# Minibinder variants against a DUF4303 domain-containing protein

The target was a DUF4303 domain-containing protein from Alphaproteobacteria.

Target sequence: MSDIEDEIGDLFDDFPSLKSVAPFLEVAKNVRWFRSVGERPQDETRIFARDYADLLGFPEADPVFLPMWEDAAAAAENTEYDSPAWETEEQQRAALTSDVLGVLDEDLLEMVMTHVAASVSPVIEEAAAEMVEFLQIPDEEFVRAASGAATQACYQAVLVGLSSPEDDHPFVKRFQIFEAGHWPIAIIGNSFLIF

Starting binder: SEDFRVYARMVPKMVRRLREVSDVSAEELMIVLSILFRALRDELVRLMRLVEDNPDIDSREVFRRLRELVRKRREKMKAQ

The predicted pose of the binder on its target:
Amino acid sequence: MSDIEDEIGDLFDDFPSLKSVAPFLEVAKNVRWFRSVGERPQDETRIFARDYADLLGFPEADPVFLPMWEDAAAAAENTEYDSPAWETEEQQRAALTSDVLGVLDEDLLEMVMTHVAASVSPVIEEAAAEMVEFLQIPDEEFVRAASGAATQACYQAVLVGLSSPEDDHPFVKRFQIFEAGHWPIAIIGNSFLIF
Amino acid sequence: SEDFRVYARMVPKMVRRLREVSDVSAEELMIVLSILFRALRDELVRLMRLVEDNPDIDSREVFRRLRELVRKRREKMKAQ
């Protein structure tokens, strides 16, 4: 068994950034997804939220932690996919992807992302179902939006790990908000809405 | 392609069989299979088809053959 671990390790010499993926997936599977939604944030979580908005280029967006699932659902329904914040996240994703494609081919990256989704989706979907039951949420679309956002955060974090940018990254901060058990929904106007 | 369709349907089955006889995590095995598919596509697809066509094959034999592919890729890397 230890010999196979050394043999596997050598495979990664051509793709050293891929070494980050399996440890990250272990972290992601142990995140307390959605366990703190609707609760007041800890001070550290407020800092992550402020950092996310600043790093993304929206210092005017004040973090607002929503106490009720109905307000979070309204926020999720009103998210515009071509808003300035959404466009900036897409630019960040594209930049990270471009850096990763300098060392991985497109097919390998797609295969890795497929495996990321397969690994985290069961845990995320189970956690979303627990949130639904605990909060008695009747809205099926809200639950699907929560699960999709969490899965997207995993993709974003994997891209950061694969590209290893020199500076802090908004996708790391977004993931840290999920790690705290909250859901960063969207920047709308001058508010960063979080459940 | 046909090879990718074999890969996609067989990854979960391969991981399950390999985990029966190895402590390597499912997540690491998935990444290893991805590397081998890109580096040794024909050899990996042949192994996957062998497992698909022979459900009674011993998982220790599946693991041994996978290790041969890992070693083969490792030797190619050293030659460069």
């Amino acid at each position: 068994m230890s010999d196979i671990e050394d043999e596997i390790g050598d495979l990664f010499d051509d793709f050293p950034s891929l070494k980050s993926v399996a440890p990250f997936l272990e972290v992601a599977k142990n995140v307390r997804w959605f366990r703190s939604v609707g609760e007041r944030p800890q001070d550290e979580t407020r800092i992550f939220a402020r950092d996310y908005a600043d790093l993304l280029g929206f210092p005017e967006a004040d973090p607002v932690f929503l106490p009720m699932w109905e307000d979070a659902a309204a926020a999720a329904e009103n998210t515009e996919y071509d808003s300035p914040a959404w466009e900036t996240e897409e630019q960040q994703r594209a930049a990270l992807t471009s850096d990763v494609l300098g060392v991985l081919d497109e097919d390998l990256l797609e295969m890795v992302m497929t495996h990321v989704a397969a690994s985290v989706s069961p845990v995320i979907e189970e956690a979303a179902a627990e949130m639904v039951e605990f909060l008695q949420i009747p809205d099926e679309e809200f639950v699907r939006a929560a699960s999709g956002a969490a899965t997207q955060a995993c993709y974003q974090a994997v891209l950061v790990g694969l590209s290893s940018p020199e500076d802090d990254h908004p996708f790391v901060k977004r993931f840290q908000i999920f790690e705290a058990g909250h859901w960063p929904i969207a920047i709308i106007g001058n508010s960063f809405l979080i459940f | 392609s046909e090879d990718f369709r074999v890969y996609a349907r067989m990854v979960p089955k391969m991981v399950r069989r390999l985990r029966e006889v190895s402590d390597v995590s499912a997540e690491e095995l998935m990444i290893v299979l991805s590397i081998l598919f890109r580096a040794l596509r024909d050899e990996l697809v042949r192994l996957m088809r062998l497992v698909e066509d022979n459900p009674d094959i011993d998982s220790r034999e599946v693991f041994r053959r996978l290790r041969e592919l890992v070693r083969k890729r490792r030797e190619k890397m050293k030659a460069q």

All structures and outcomes here were computed, and none was measured in the lab.

1. The E28T+R67M form of the binder was predicted to grip the target more tightly than the start. In helix 4, R67 had touched target I4 and formed a salt bridge with E7. Methionine lay against I4, E7 and I8, plausibly suiting this partly hydrophobic patch, while binder R74 picked up a bridge to E7. In helix 2, E28 had rested on target I8, which threonine only grazed. The pair became the incumbent.

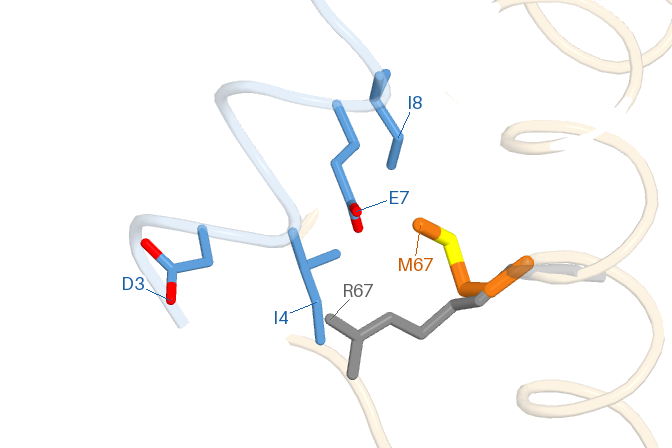
R67M beside target D3, I4, E7 and I8, with the old side chain gray, the new one orange and target residues blue. Each close-up shows one of several predicted models, with close polar atoms joined by dashes; some don't hold up in repeat predictions, and the text doesn't count them.

2. Predicted binding with V32F+I35V worsened. In helix 2, position 32 traded target F12 for I8 while keeping L11. The shorter valine at 35 touched target L11 and F15 but no longer reached F12 or L18, and binder S34 lost its hydrogen bond to target H115. Poorer packing around F12 may have contributed. Neither change was kept.

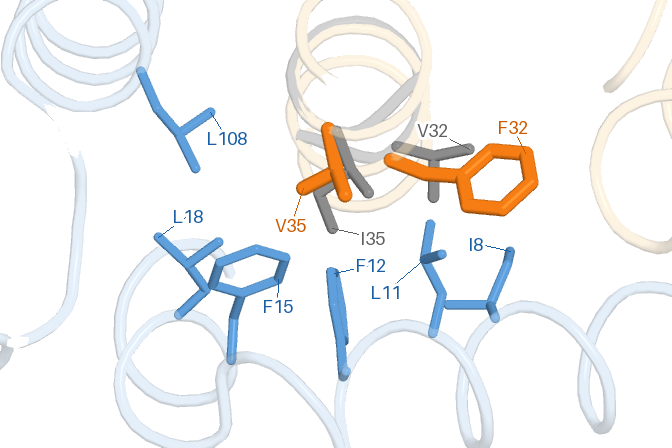
V32F and I35V among target I8, L11, F12, F15, L18 and L108.

3. Next came F63A, which raised the computed affinity relative to the incumbent. This helix 4 phenylalanine had leaned on target I4, which alanine hardly reached, but binder S22 now met I4 and binder V24 met target E5. Removing the bulky ring may have let neighboring parts of the binder settle closer. F63A was carried forward.

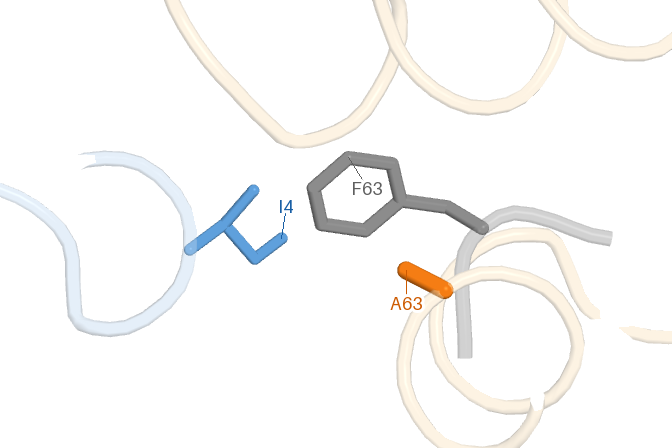
F63A next to target I4.

4. The T28W+V32M form was modelled as holding the target about as tightly as the incumbent. Tryptophan kept threonine's contact with target F12 and extended to K19, A22 and P23. Methionine at 32 retained target I8 and L11 but lost F12, which binder I35 regained. The wider footprint brought no evident net benefit, and the incumbent stayed.

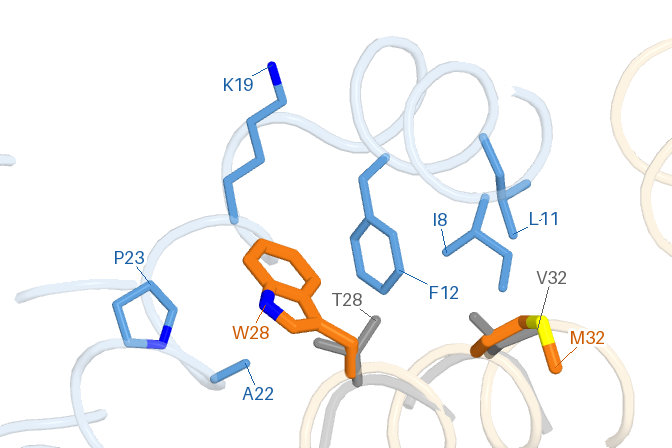
T28W and V32M with target I8, L11, F12, K19, A22 and P23.

5. With F37H+R74Y, predicted binding worsened sharply. Histidine at 37 in helix 2 still touched target M111, though with a more polar ring. In helix 4, R74 had formed salt bridges with target D10 and D14 and a hydrogen bond to the D10 backbone, whereas tyrosine merely rested on D10. Binder R38 also lost its bridge to target D107. Lost charge pairing was a likely cost, although F37H could have shared the blame. Both were dropped.

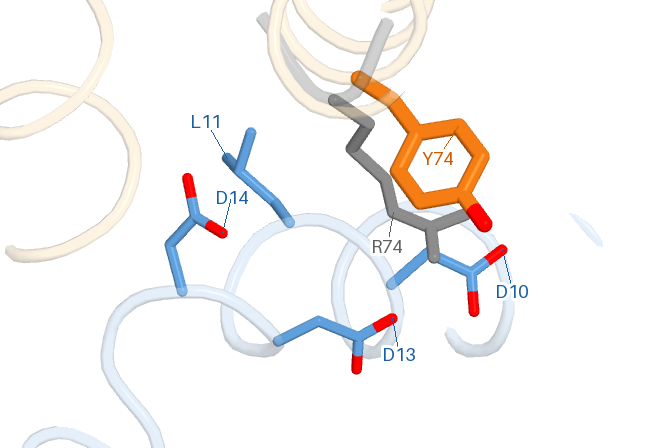
R74Y facing target D10, L11, D13 and D14.

6. For I35F+M67W, the expected affinity fell far below the incumbent's. Binder I35 had sat among target L11, F15, L18 and L108, and binder M67 against target I4, E7 and I8. The larger rings may have crowded these sites, but the variant could not be placed reliably on the target, leaving no new contacts to interpret. It was set aside.

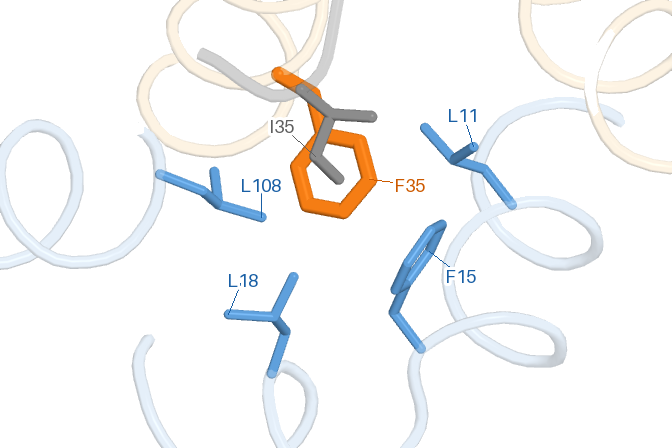
I35F with target L11, F15, L18 and L108.

7. The S34V+M77V binder had about the same predicted grip as the incumbent. Valine at 34 in helix 2 stayed on target M111 and replaced serine's hydrogen bond to H115 with simple packing, suggesting that this bond was dispensable. At 77 in helix 4, valine touched target D14 as methionine had. Neither change was adopted.

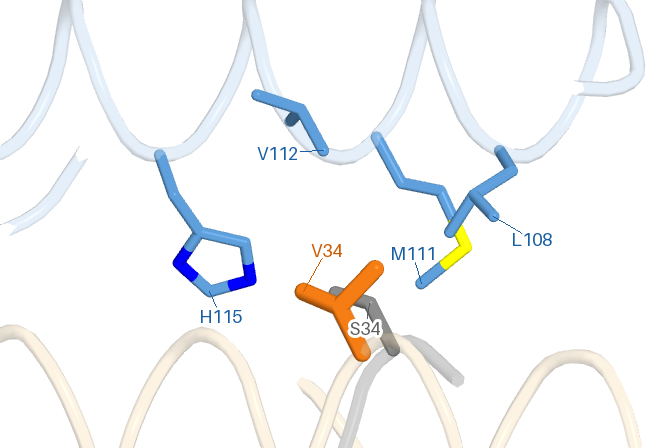
S34V near target L108, M111, V112 and H115.

8. Computed binding with S34F+R38M became much worse. F34 lay against target M111 and H115, but the hydrogen bonds to H115 from binder S34 and Y7 both disappeared. A turn further along helix 2, methionine kept arginine's packing on target D107 and M111 but gave up its L108 contact and its salt bridges to D105 and D107. Bulk at 34, lost charge at 38 or both could have been responsible. The incumbent stood.

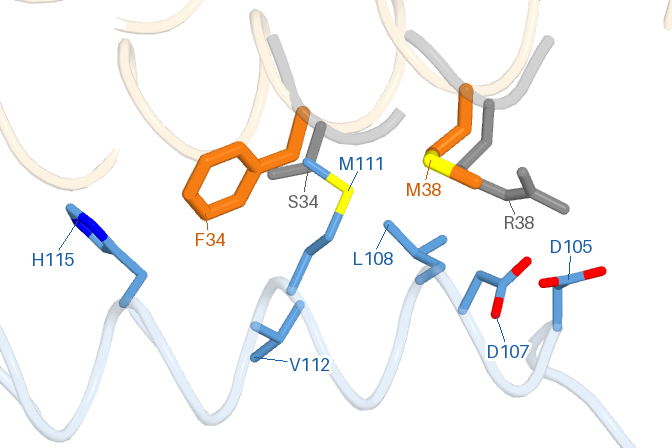
S34F and R38M beside target D105, D107, L108, M111, V112 and H115.

9. E27R+R73K lowered the predicted affinity greatly. In helix 2, E27 had touched target A22 and L25 and paired with K29, despite the nearby acidic E26. Arginine would have put a positive charge by that lysine. R73 in helix 4 had only brushed target L11 and F15, making position 27 the likelier culprit, but no trustworthy bound arrangement emerged to confirm this. The pair was discarded.

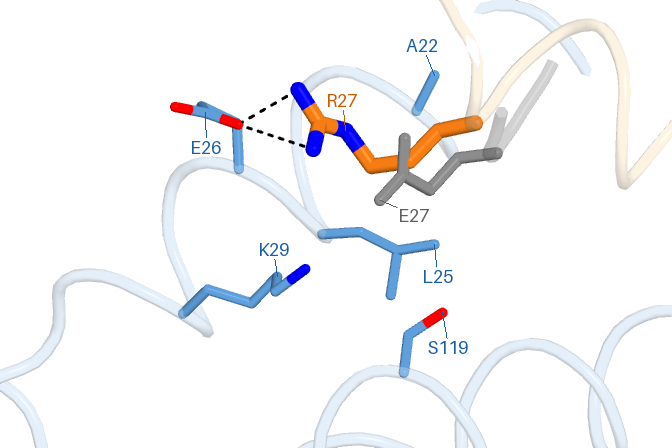
E27R with target A22, L25, E26 and K29.

10. The I31F+R38M form was predicted to hold the target more tightly. In helix 2, F31 kept isoleucine's contacts with target F12, L18 and V21 and added V112 and H115, apparently filling a largely hydrophobic pocket more completely. M38 gave up the salt bridges to target D105 and D107 and lay on M111 and T114, while binder Y7 lost its hold on M111 and H115. Since R38M also appeared in variant 8, losing those bridges was evidently tolerable in some settings. This became the incumbent.

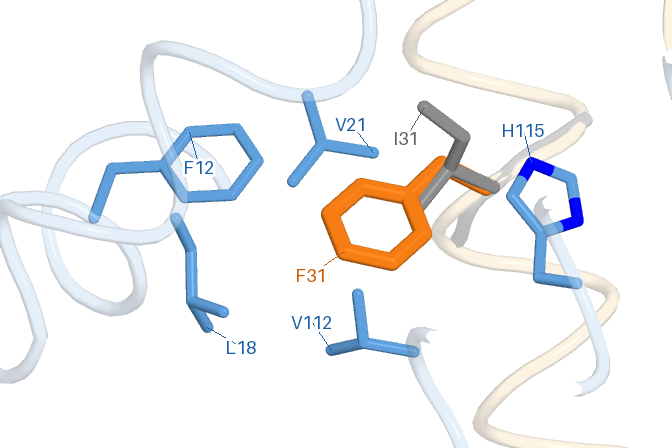
I31F among target F12, L18, V21, V112 and H115, with the old binder laid onto the new pose.

11. Modelled binding with I35L+R73F improved. Binder position 35 by now faced target M111, and leucine preserved that contact. R73 had only skimmed target L108 and M111, whereas phenylalanine settled on L11, a reasonable partner for a nonpolar ring. Binder M77 moved from target L11 to M111, and binder V21 gained a backbone hydrogen bond to target S2. The two changes could not be credited separately, and both were kept.

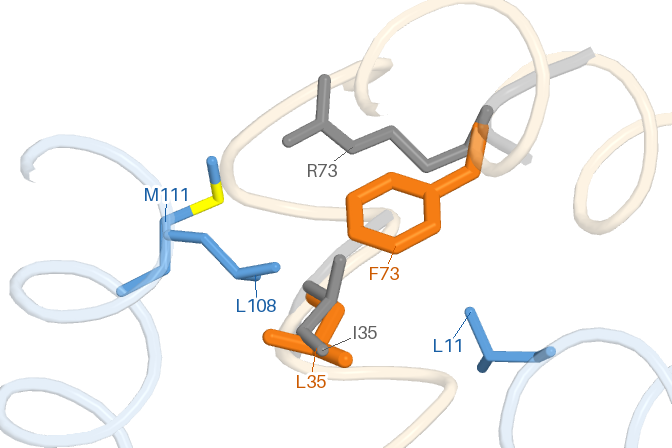
I35L and R73F with target L11, L108 and M111.

12. Q80R left the computed affinity about level with the incumbent's. At the binder's C-terminus, glutamine's hydrogen bonds to target D105 and D107 became salt bridges. Charge pairs at a potentially mobile chain end may gain little over interactions with water. Q80 was retained.

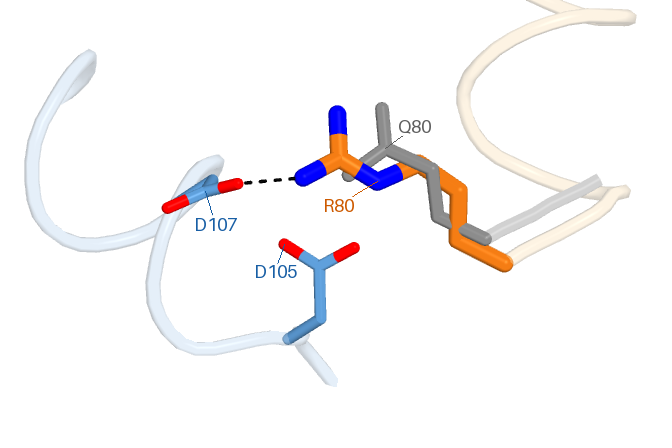
Q80R beside target D105 and D107.

13. The E27K+V70W form had a far weaker predicted grip. Lysine at 27 lost the salt bridge to target K29 and the packing on L25 and E26, touching just A22 and P23. In helix 4, V70 had contacted target E7; tryptophan added I8, L11 and a hydrogen bond to the E7 backbone, but binder V21 lost its bond to target S2. As in variant 9, charge reversal at 27 was a plausible cause, though tryptophan's bulk could also have mattered. The incumbent remained.

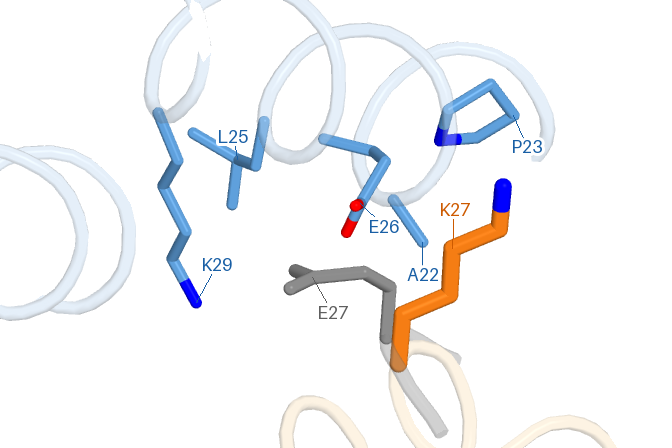
E27K near target A22, P23, L25, E26 and K29.

14. Predicted binding with F31I+R74Y deteriorated greatly. Isoleucine at 31 touched target V21, A22 and H115 but let go of F12, L18 and V112. Tyrosine at 74 offered a hydrogen bond to target D14 in place of arginine's salt bridges to E7 and D14. Variants 5 and 10 were consistent with a cost from each change, and neither was kept.

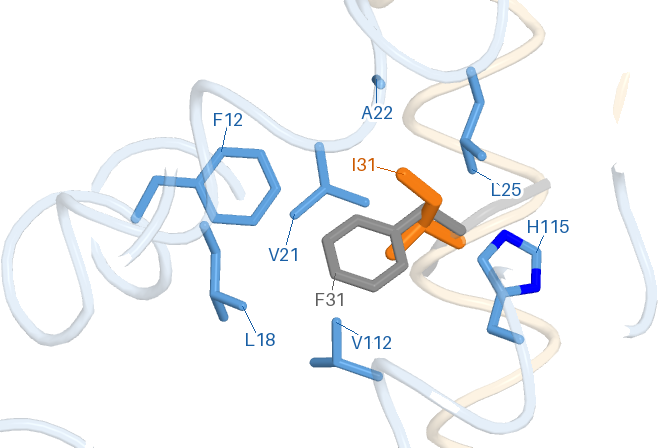
F31I among target F12, L18, V21, A22, V112 and H115.

15. With F31M+M67H, the expected affinity was neither clearly raised nor lowered. Methionine at 31 retained target F12, V21 and H115 but not L18 or V112. Histidine at 67 kept the contacts with target D3, I4 and E7 and hydrogen-bonded to E7, while binder R71 lost its bridge there. Flexible methionine may have substituted adequately for the ring, or the changes may have offset each other. The incumbent was unchanged.

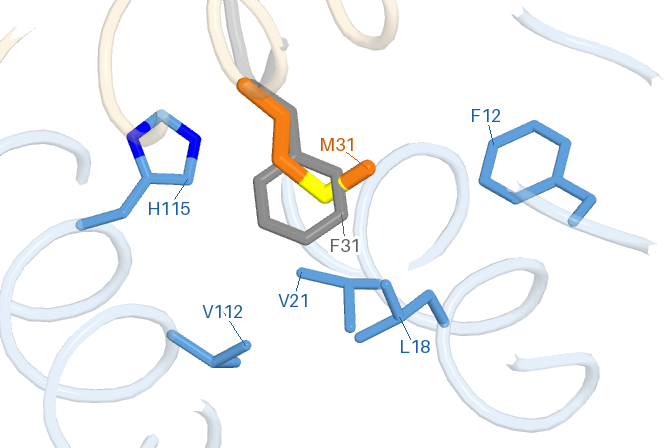
F31M with target F12, L18, V21, V112 and H115.

The best design overall was variant 11, carrying E28T+I31F+I35L+R38M+F63A+R67M+R73F, and it was predicted to bind far better than the start.

Final binder: SEDFRVYARMVPKMVRRLREVSDVSAETLMFVLSLLFMALRDELVRLMRLVEDNPDIDSREVARRLMELVRKFREKMKAQ

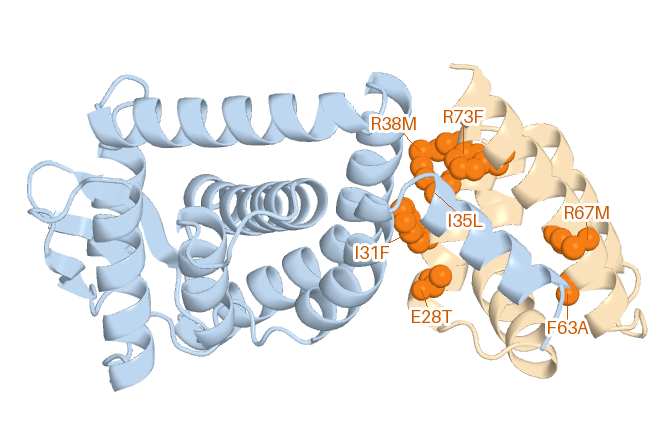
The whole final complex, with the target pale blue, the binder pale orange and side chains that differ from the start as orange spheres.

The predictions favored a hydrophobic face on binder helices 2 and 4, flanked by complementary charges, though most positional preferences were inferred from paired changes. Position 31 suited phenylalanine, or possibly methionine, reaching target F12, V21 and H115. Binder L35, M38 and M77 gathered around target M111, and F73 covered target L11. Near target I4, alanine at 63 was favored over phenylalanine in a direct comparison, and methionine or possibly histidine served at 67. The charges worth keeping appeared to be an acid at 27 facing target K29 and arginine at 74 facing target E7, D10 and D14.

The predictions argued against variants with a positive residue at 27, tyrosine at 74 or a return to isoleucine at 31. Bulky aromatics at 32, 34, 35, 67 and 70 appeared only in pairs that fared worse, so they warranted caution. Extra reach at 28 and extra charge at 80 brought no clear predicted gain.